Biochemist: The target is a bacterial methylated-DNA--[protein]-cysteine S-methyltransferase: MSFDVAASGVEASQGHELFGEAERQLGEYFAGERTSFDLPLGPRGTAFQERVWAELARLPYGTTTSYGVLAARVGAPADRIRAVGGAVGANPLLVLLPCHRVVAADGALTGYAGGLERKRALLTLEGVLQPQLWSTP

The starting minibinder has 92 residues: PDPELAVKLINFIAAIAWARDVFRRLRRSGGSSKEELEELKRRFYLEFRFAVRQLRDYNDPDVRFIVRKMRKLFKELGMDFDDDDDDDFLLQ

This is the structural model for those sequences.
Amino acid sequence: MSFDVAASGVEASQGHELFGEAERQLGEYFAGERTSFDLPLGPRGTAFQERVWAELARLPYGTTTSYGVLAARVGAPADRIRAVGGAVGANPLLVLLPCHRVVAADGALTGYAGGLERKRALLTLEGVLQPQLWSTP
Amino acid sequence: PDPELAVKLINFIAAIAWARDVFRRLRRSGGSSKEELEELKRRFYLEFRFAVRQLRDYNDPDVRFIVRKMRKLFKELGMDFDDDDDDDFLLQ
């Protein structure tokens, strides 16, 4: 998913409009009222990173996939799963590009740039995991 | 807007939205103690201070706009240390 900010510039001609819309959509997401984002943002990276990020963007709300399955989707051979994990970890747009939906084959939450506590919270919000008290009992 | 800055500001907005949701849910659950609430405030304060430092070198109206939204959130939460000179320096 490649998206040119300049190509959508009529609606994003003023920074406040872009950031106001982002604020609205993220507020709706955390309230459980939105399951996908419609924002004119396309993060730039290597061609490999952008292929991985494009597949992340297609991961449905409330689901997970494994690093191996993701690697297959981007056409990476099985011995490149580590490189796919690196690209997932380099995701510059947390929440909006749902790297939190990528887990180990056994379901383990192996890493997240925002910390595993947040990854668990996002997956709980989306109905993948059971709710937990994330403040200290 | 600068694409690199736009990414940083979007992430900051996401962090603000997340913090707002956390505090809303904690109050709704009725399980928050004074200690739990203060610990969450401290964690978010440290994170947002790091984010503001990453934006410090951008003299940009959008940065000021979004940092003002963050300050408003913390003021609503009664954050005493948000009156720190570091935040005041950046947000003038």

Where do they meet?

Structural biologist: Binder helix 1 lies across the target's Phe19, Leu26, Phe30 and the loop around Leu93. Helix 2 forms salt bridges with target Glu117 and Arg118, while helix 3 covers target His16, Phe19 and Glu23. All structures and binding outcomes here are computed, not measured.

Biochemist: In binder helix 1, Ala6 grazes target Phe19, and in helix 3, Ile66 packs against it. What do p.Ala6Arg and p.Ile66Val do to binding?

Structural biologist: They enhance predicted binding, so this design becomes the reference. Arg6 lies against target Leu18 and Phe19, while Val66 has no steady contact. Arginine's long stem may add buried surface, though neither change is isolated.

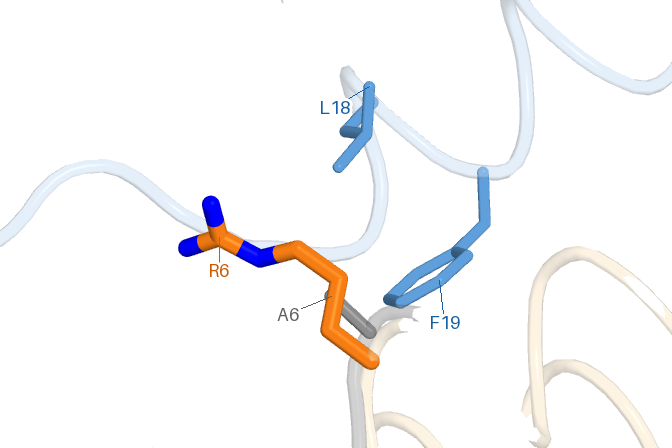
The p.Ala6Arg change beside target Leu18 and Phe19, with the old side chain gray, the new one orange and target residues blue. The close-ups each come from a single predicted structure, whose polar contacts are dashed; the text counts only contacts that most of the models share.

Biochemist: Binder Ile13 rests on target Ala22 and Glu23. Does p.Ile13Phe compromise binding?

Structural biologist: Yes, severely, in the prediction. Phe13 touches target Phe19 and Glu23 but loses Ala22. The ring is probably too bulky to sit against that helix.

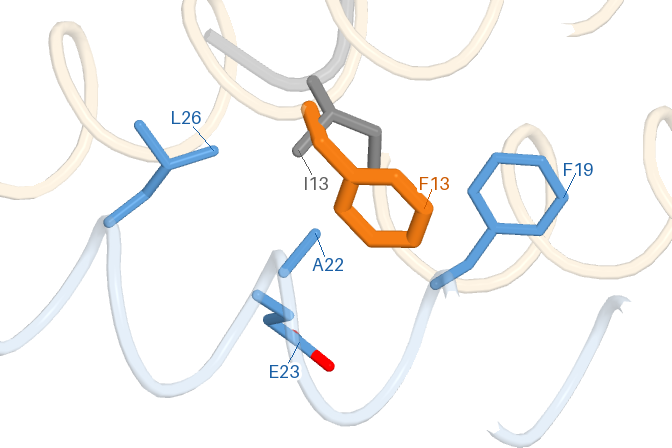
The p.Ile13Phe change near target Phe19, Ala22 and Glu23.

Biochemist: Binder Ile10 nestles among target Phe19, Leu41 and Leu93; the binder's own Leu26 makes no steady contact. Say whether p.Ile10Lys with p.Leu26Phe raises binding.

Structural biologist: It doesn't; predicted binding falls sharply, and no reliable arrangement emerges. Burying a charge in that oily pocket is the likelier cause, although Phe26 could contribute.

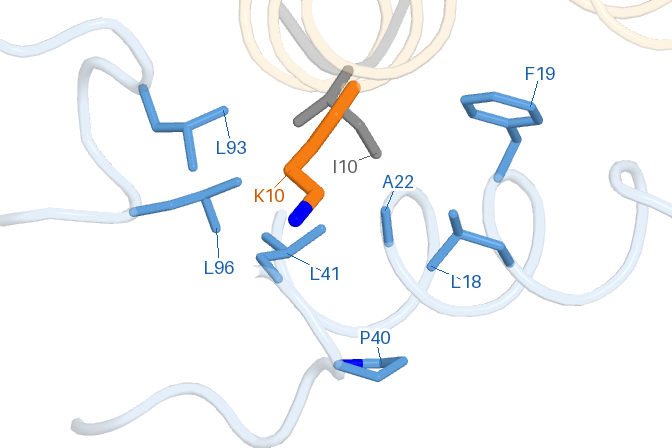
The p.Ile10Lys change, overlaid on the earlier pose, among target Phe19, Leu41 and Leu93.

Biochemist: Binder Trp18 contacts target Phe30, Arg118 and Leu122. Is it correct that p.Trp18Asp outperforms the reference?

Structural biologist: No, it is predicted to underperform. Asp18 still touches target Phe30 and forms a salt bridge with Arg118, but Leu122 is lost and the binder shifts. The charge pair apparently cannot replace a broad ring.

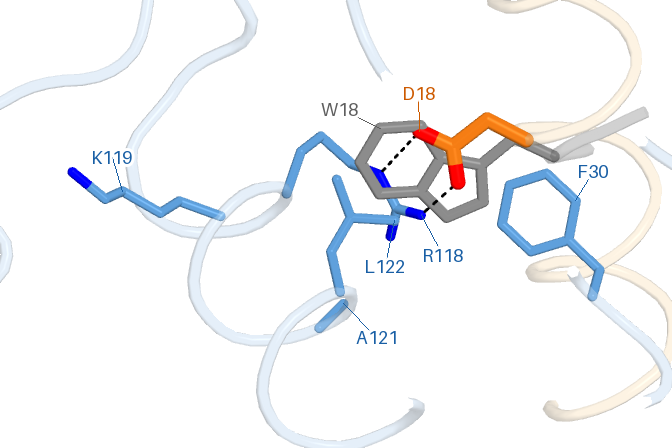
The p.Trp18Asp change near target Phe30, Arg118 and Leu122.

Biochemist: Binder Ile10 fills its pocket, and Asn11 hydrogen-bonds to the backbone of target Pro92. Explain the effect of p.Ile10Ala with p.Asn11Asp.

Structural biologist: They greatly impair modelled binding. Ala10 keeps only target Phe19, Asp11 merely skims the loop, and the binder moves, bringing its Ala14 onto target Leu96. Alanine probably underfills the pocket, and aspartate lacks asparagine's hydrogen-bond donor.

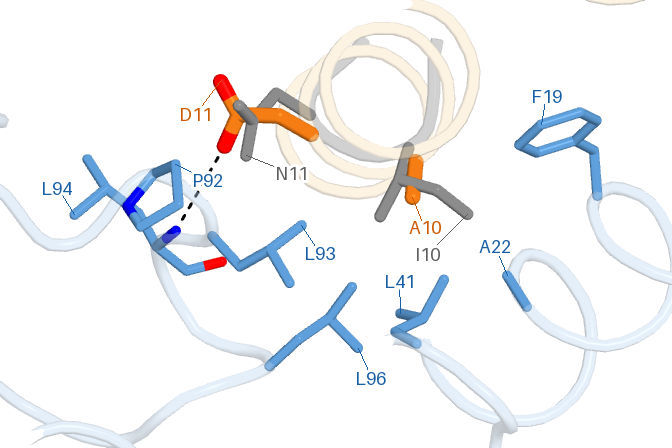
The p.Ile10Ala and p.Asn11Asp changes near target Phe19, Pro92 and Leu93.

Biochemist: Binder Leu9 leans on target Phe19, and Ala14 on target Leu26. Do p.Leu9Trp and p.Ala14Tyr compromise binding?

Structural biologist: Yes, predicted binding is far weaker, with no trustworthy placement. Either large ring could crowd this closely packed helix face.

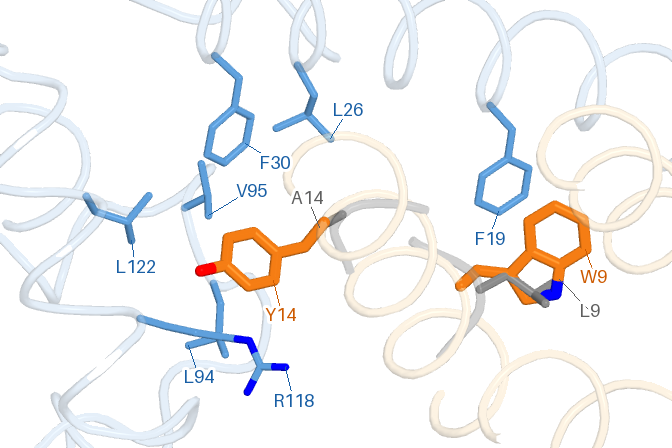
The p.Leu9Trp and p.Ala14Tyr changes near target Phe19 and Leu26.

Biochemist: Binder Glu36, in helix 2, has no steady contact, while Phe65 covers target His16, Phe19 and Gly20. Does p.Glu36Val with p.Phe65His raise binding?

Structural biologist: No, computed binding is essentially flat, so the reference stays. Val36 also sits clear, His65 keeps only target His16, and binder Ile13 loses target Ala22. Position 65 seems to tolerate less coverage.

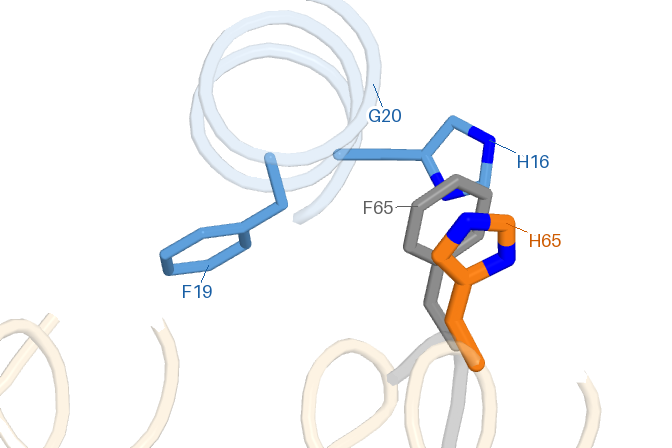
The p.Phe65His change near target His16, Phe19 and Gly20.

Biochemist: Binder Ile13 touches target Ala22 and Glu23, and Asp21 touches target Phe30. Does p.Ile13Arg with p.Asp21Tyr outperform the reference?

Structural biologist: It underperforms in the model. Arg13 touches only target Phe19, while Tyr21 adds target Leu125. The binder shifts, gaining target Ala121 but loosening at Gly15, Phe19 and Leu26. Extra bulk at 13 may again be responsible.

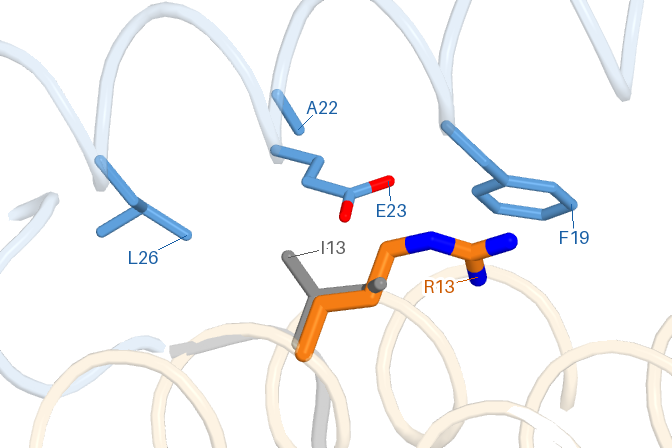
The p.Ile13Arg change near target Phe19, Ala22 and Glu23.

Biochemist: Binder Ile10 occupies the pocket by target Leu93. Binder Asp62 touches target Gly15 and Phe19 and hydrogen-bonds to the His16 backbone. What do p.Ile10Trp and p.Asp62Tyr do?

Structural biologist: They badly impair predicted binding, leaving the pose uncertain. Tryptophan may overfill the pocket, and tyrosine may disrupt the close approach to target His16.

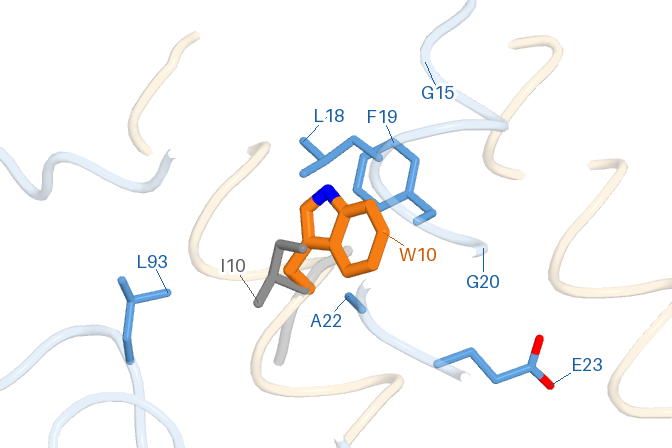
The p.Ile10Trp change, overlaid on the earlier pose, near target Leu18, Phe19 and Leu93.

Biochemist: Binder Ala17 sits on target Leu26 and Phe30, and Pro61 brushes target His16. Tell me if p.Ala17Lys with p.Pro61Arg compromises binding.

Structural biologist: Yes, it is expected to bind more weakly. Lys17 keeps both contacts and adds a salt bridge to target Glu23, while Arg61 only brushes His16. Binder Ile13 loses target Ala22, but the contacts don't clearly explain the decline.

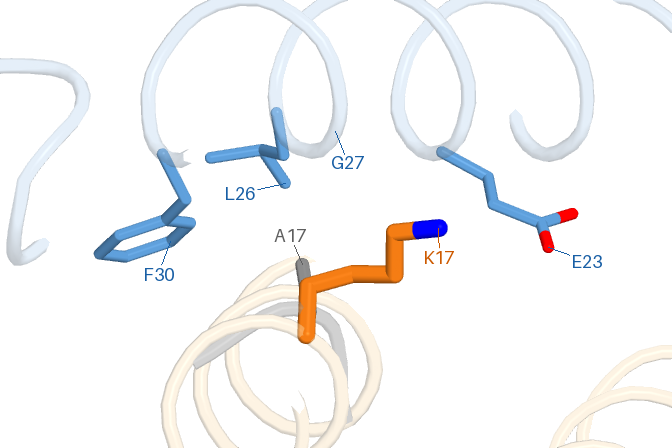
The p.Ala17Lys change near target Glu23, Leu26 and Phe30.

Biochemist: Binder Arg6 lies on target Leu18 and Phe19, and Leu9 also meets Phe19. Say whether p.Arg6Asn with p.Leu9Glu raises binding.

Structural biologist: It lowers predicted binding greatly, and no dependable pose remains. Shortening one side chain and charging the other probably strips nonpolar cover from target Phe19.

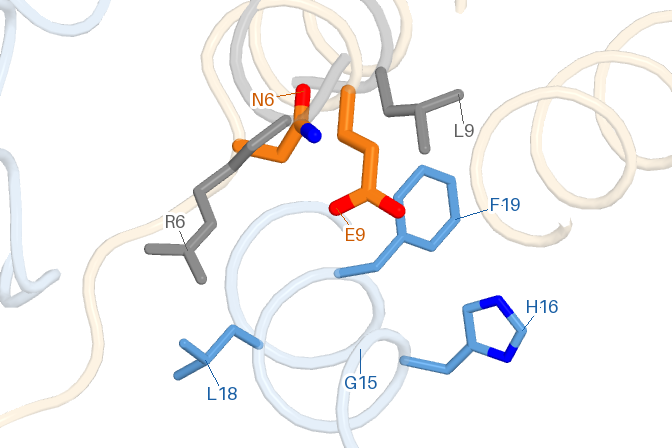
The p.Arg6Asn and p.Leu9Glu changes near target Leu18 and Phe19.

Biochemist: Binder Asp62 and Phe65 both contact target His16 and Phe19. Is it correct that p.Asp62Glu with p.Phe65Ser outperforms the reference?

Structural biologist: Incorrect; the model has it underperforming. Glu62 touches both residues and hydrogen-bonds to His16, but Ser65 has no lasting contact, and binder Ile13 loses target Ala22. Serine may simply be too small.

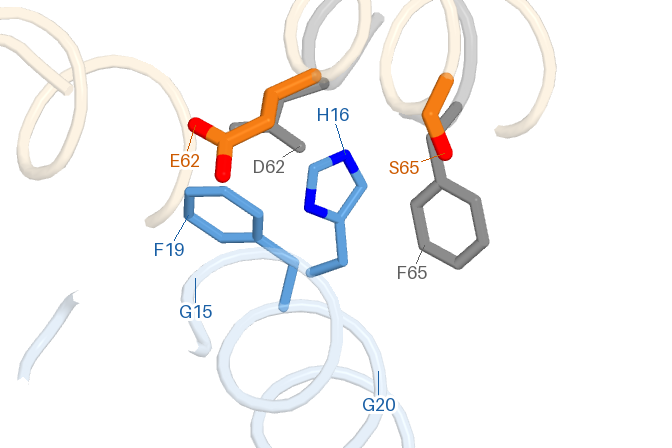
The p.Asp62Glu and p.Phe65Ser changes near target Gly15, His16 and Phe19.

Biochemist: Binder Pro3, at the start of helix 1, touches target Arg44, while Glu36 has no steady partner. Explain what p.Pro3Val and p.Glu36Asp do.

Structural biologist: They leave predicted binding about unchanged and aren't kept. Val3 still meets target Arg44, and Asp36 stays clear. Both positions look peripheral.

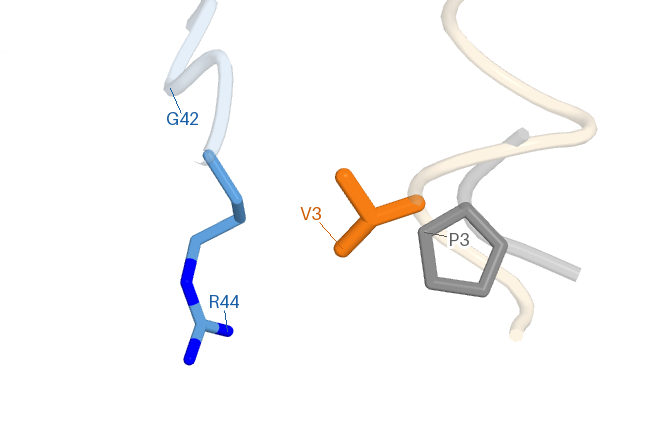
The p.Pro3Val change near target Gly42 and Arg44.

Biochemist: Binder Leu9 packs against target Phe19. Does p.Leu9Arg alone compromise binding?

Structural biologist: Yes, drastically, according to the model, which finds no convincing pose. This isolates position 9: a long, charged side chain seems a poor substitute for leucine against that ring.

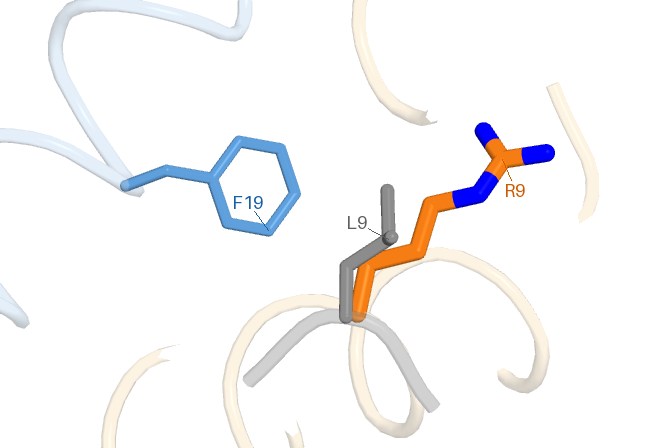
The p.Leu9Arg change, overlaid on the earlier pose, beside target Phe19.

Biochemist: Binder Phe65 covers target His16, Phe19 and Gly20, and Lys69 forms a salt bridge with target Glu23. Does p.Phe65Leu with p.Lys69Ile raise binding?

Structural biologist: No, predicted binding is level, and the reference stands. Leu65 retains target His16 and Phe19, Ile69 touches Glu23, and binder Arg6 picks up target Val5. The salt bridge appears dispensable in this combination.

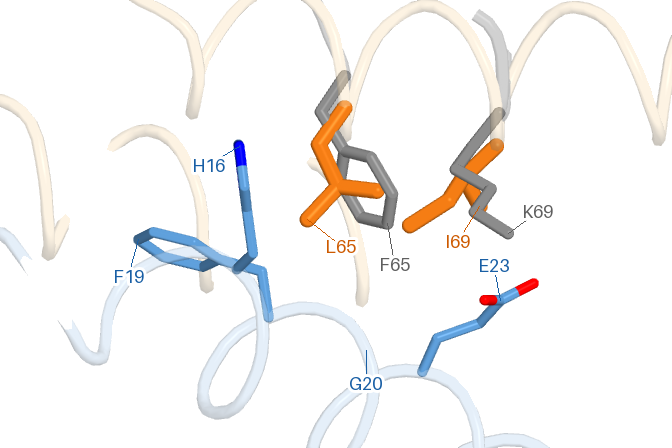
The p.Phe65Leu and p.Lys69Ile changes near target His16, Phe19 and Glu23.

Biochemist: Binder Leu9 meets target Phe19, and Arg25 hydrogen-bonds to the backbone of target Phe30. Does p.Leu9Phe with p.Arg25Lys outperform the reference?

Structural biologist: No, it falls far short in the prediction. Phe9 keeps target Phe19, but Lys25 loses the hydrogen bond and only grazes target Leu125. The binder shifts, and its Asp62 leaves target Gly15. Either leucine's shape or arginine's reach could be what is missing.

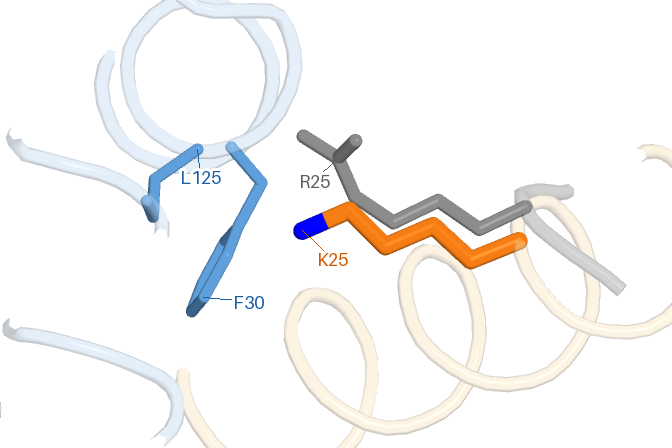
The p.Arg25Lys change near target Phe30 and Leu125.

Biochemist: Binder Ile13 rests on target Ala22 and Glu23. What does p.Ile13Val do to binding?

Structural biologist: It enhances predicted binding and becomes the reference. Val13 touches target Phe19 as well as Ala22 and Glu23, and binder Asp62 gains a hydrogen bond to target His16. One carbon fewer may let the helices settle together, consistent with the losses for phenylalanine and arginine.

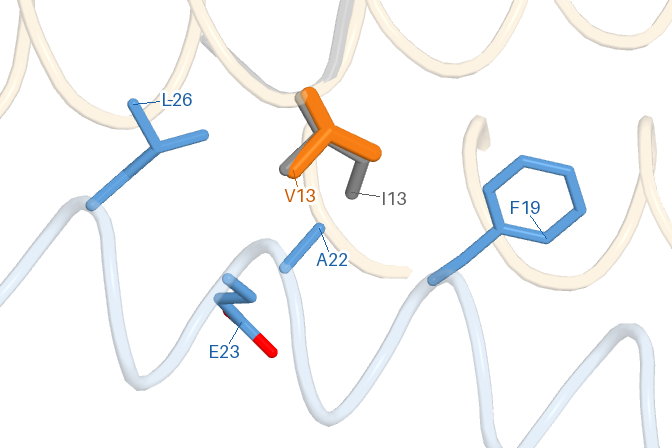
The p.Ile13Val change near target Phe19, Ala22 and Glu23.

Biochemist: Binder Glu47, in helix 2, forms a salt bridge with target Arg118. Tell me if p.Glu47Trp compromises binding.

Structural biologist: Yes, the predicted loss is large. Trp47 finds no steady partner, and binder Pro61 loses its backbone hydrogen bond to target His16. The charge pair probably anchors this side of the interface.

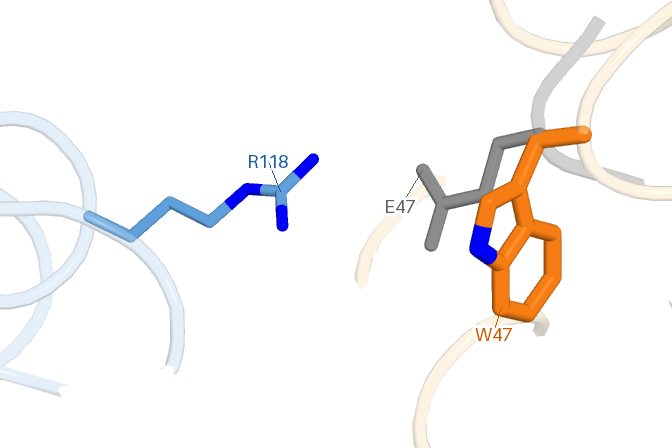
The p.Glu47Trp change beside target Arg118.

Biochemist: Binder Trp18 contacts target Phe30, Arg118 and Leu122, and Pro61 has that backbone bond to target His16. Say whether p.Trp18Tyr with p.Pro61Asp raises binding.

Structural biologist: It does in the model, and both changes are kept. Tyr18 holds target Phe30 and Arg118, trading Leu122 for Ala121, while Asp61 preserves the bond. A ring seems to suit position 18, though the gain could come from either change.

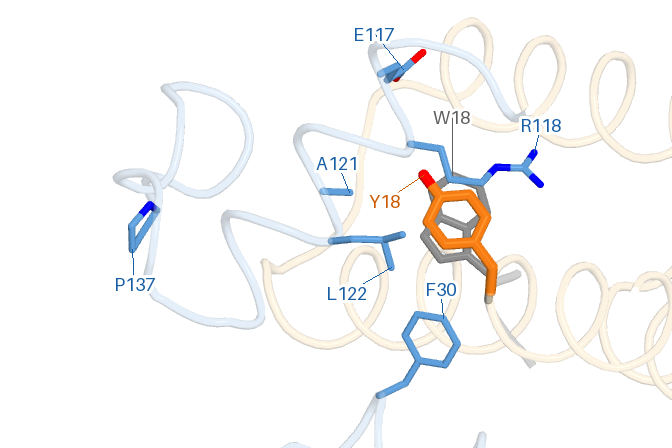
The p.Trp18Tyr change near target Phe30, Arg118, Ala121 and Leu122.

Biochemist: Which design is best overall?

Structural biologist: That last one, carrying p.Ala6Arg, p.Ile13Val, p.Trp18Tyr, p.Pro61Asp and p.Ile66Val. It is predicted to bind far better than the start, with a confidently modelled interface in which Val66 also touches target Phe19.

Its sequence is: PDPELRVKLINFVAAIAYARDVFRRLRRSGGSSKEELEELKRRFYLEFRFAVRQLRDYNDDDVRFVVRKMRKLFKELGMDFDDDDDDDFLLQ

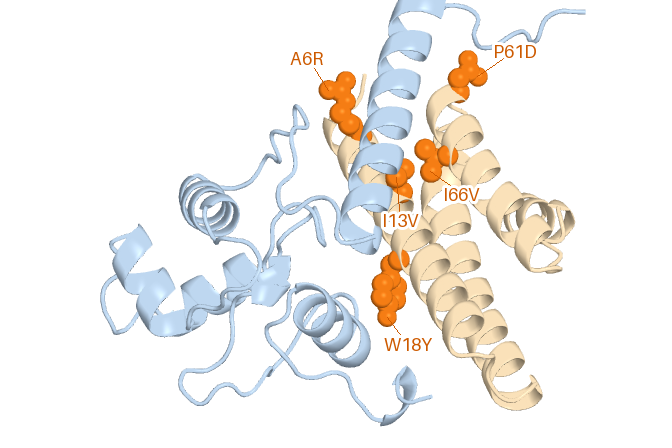
The final complex, with the target pale blue, the binder pale orange and side chains that differ from the start as orange spheres.

Biochemist: So what does this target want from a binder?

Structural biologist: The predictions favor close nonpolar packing around target Phe19, from binder Leu9, Ile10, a compact Val13 and probably the stem of Arg6. They favor an aromatic at binder position 18 against target Phe30, and Glu47 opposite target Arg118. With less certainty, they support small residues at binder positions 14 and 17, and hydrogen bonds from Asn11, Arg25 and Asp62. Binder positions 3, 36 and 69 look tolerant, and 65 accepts leucine or histidine. They disfavor charges or large rings at 9 and 10, bulk at 13, and giving up packing for a new salt bridge.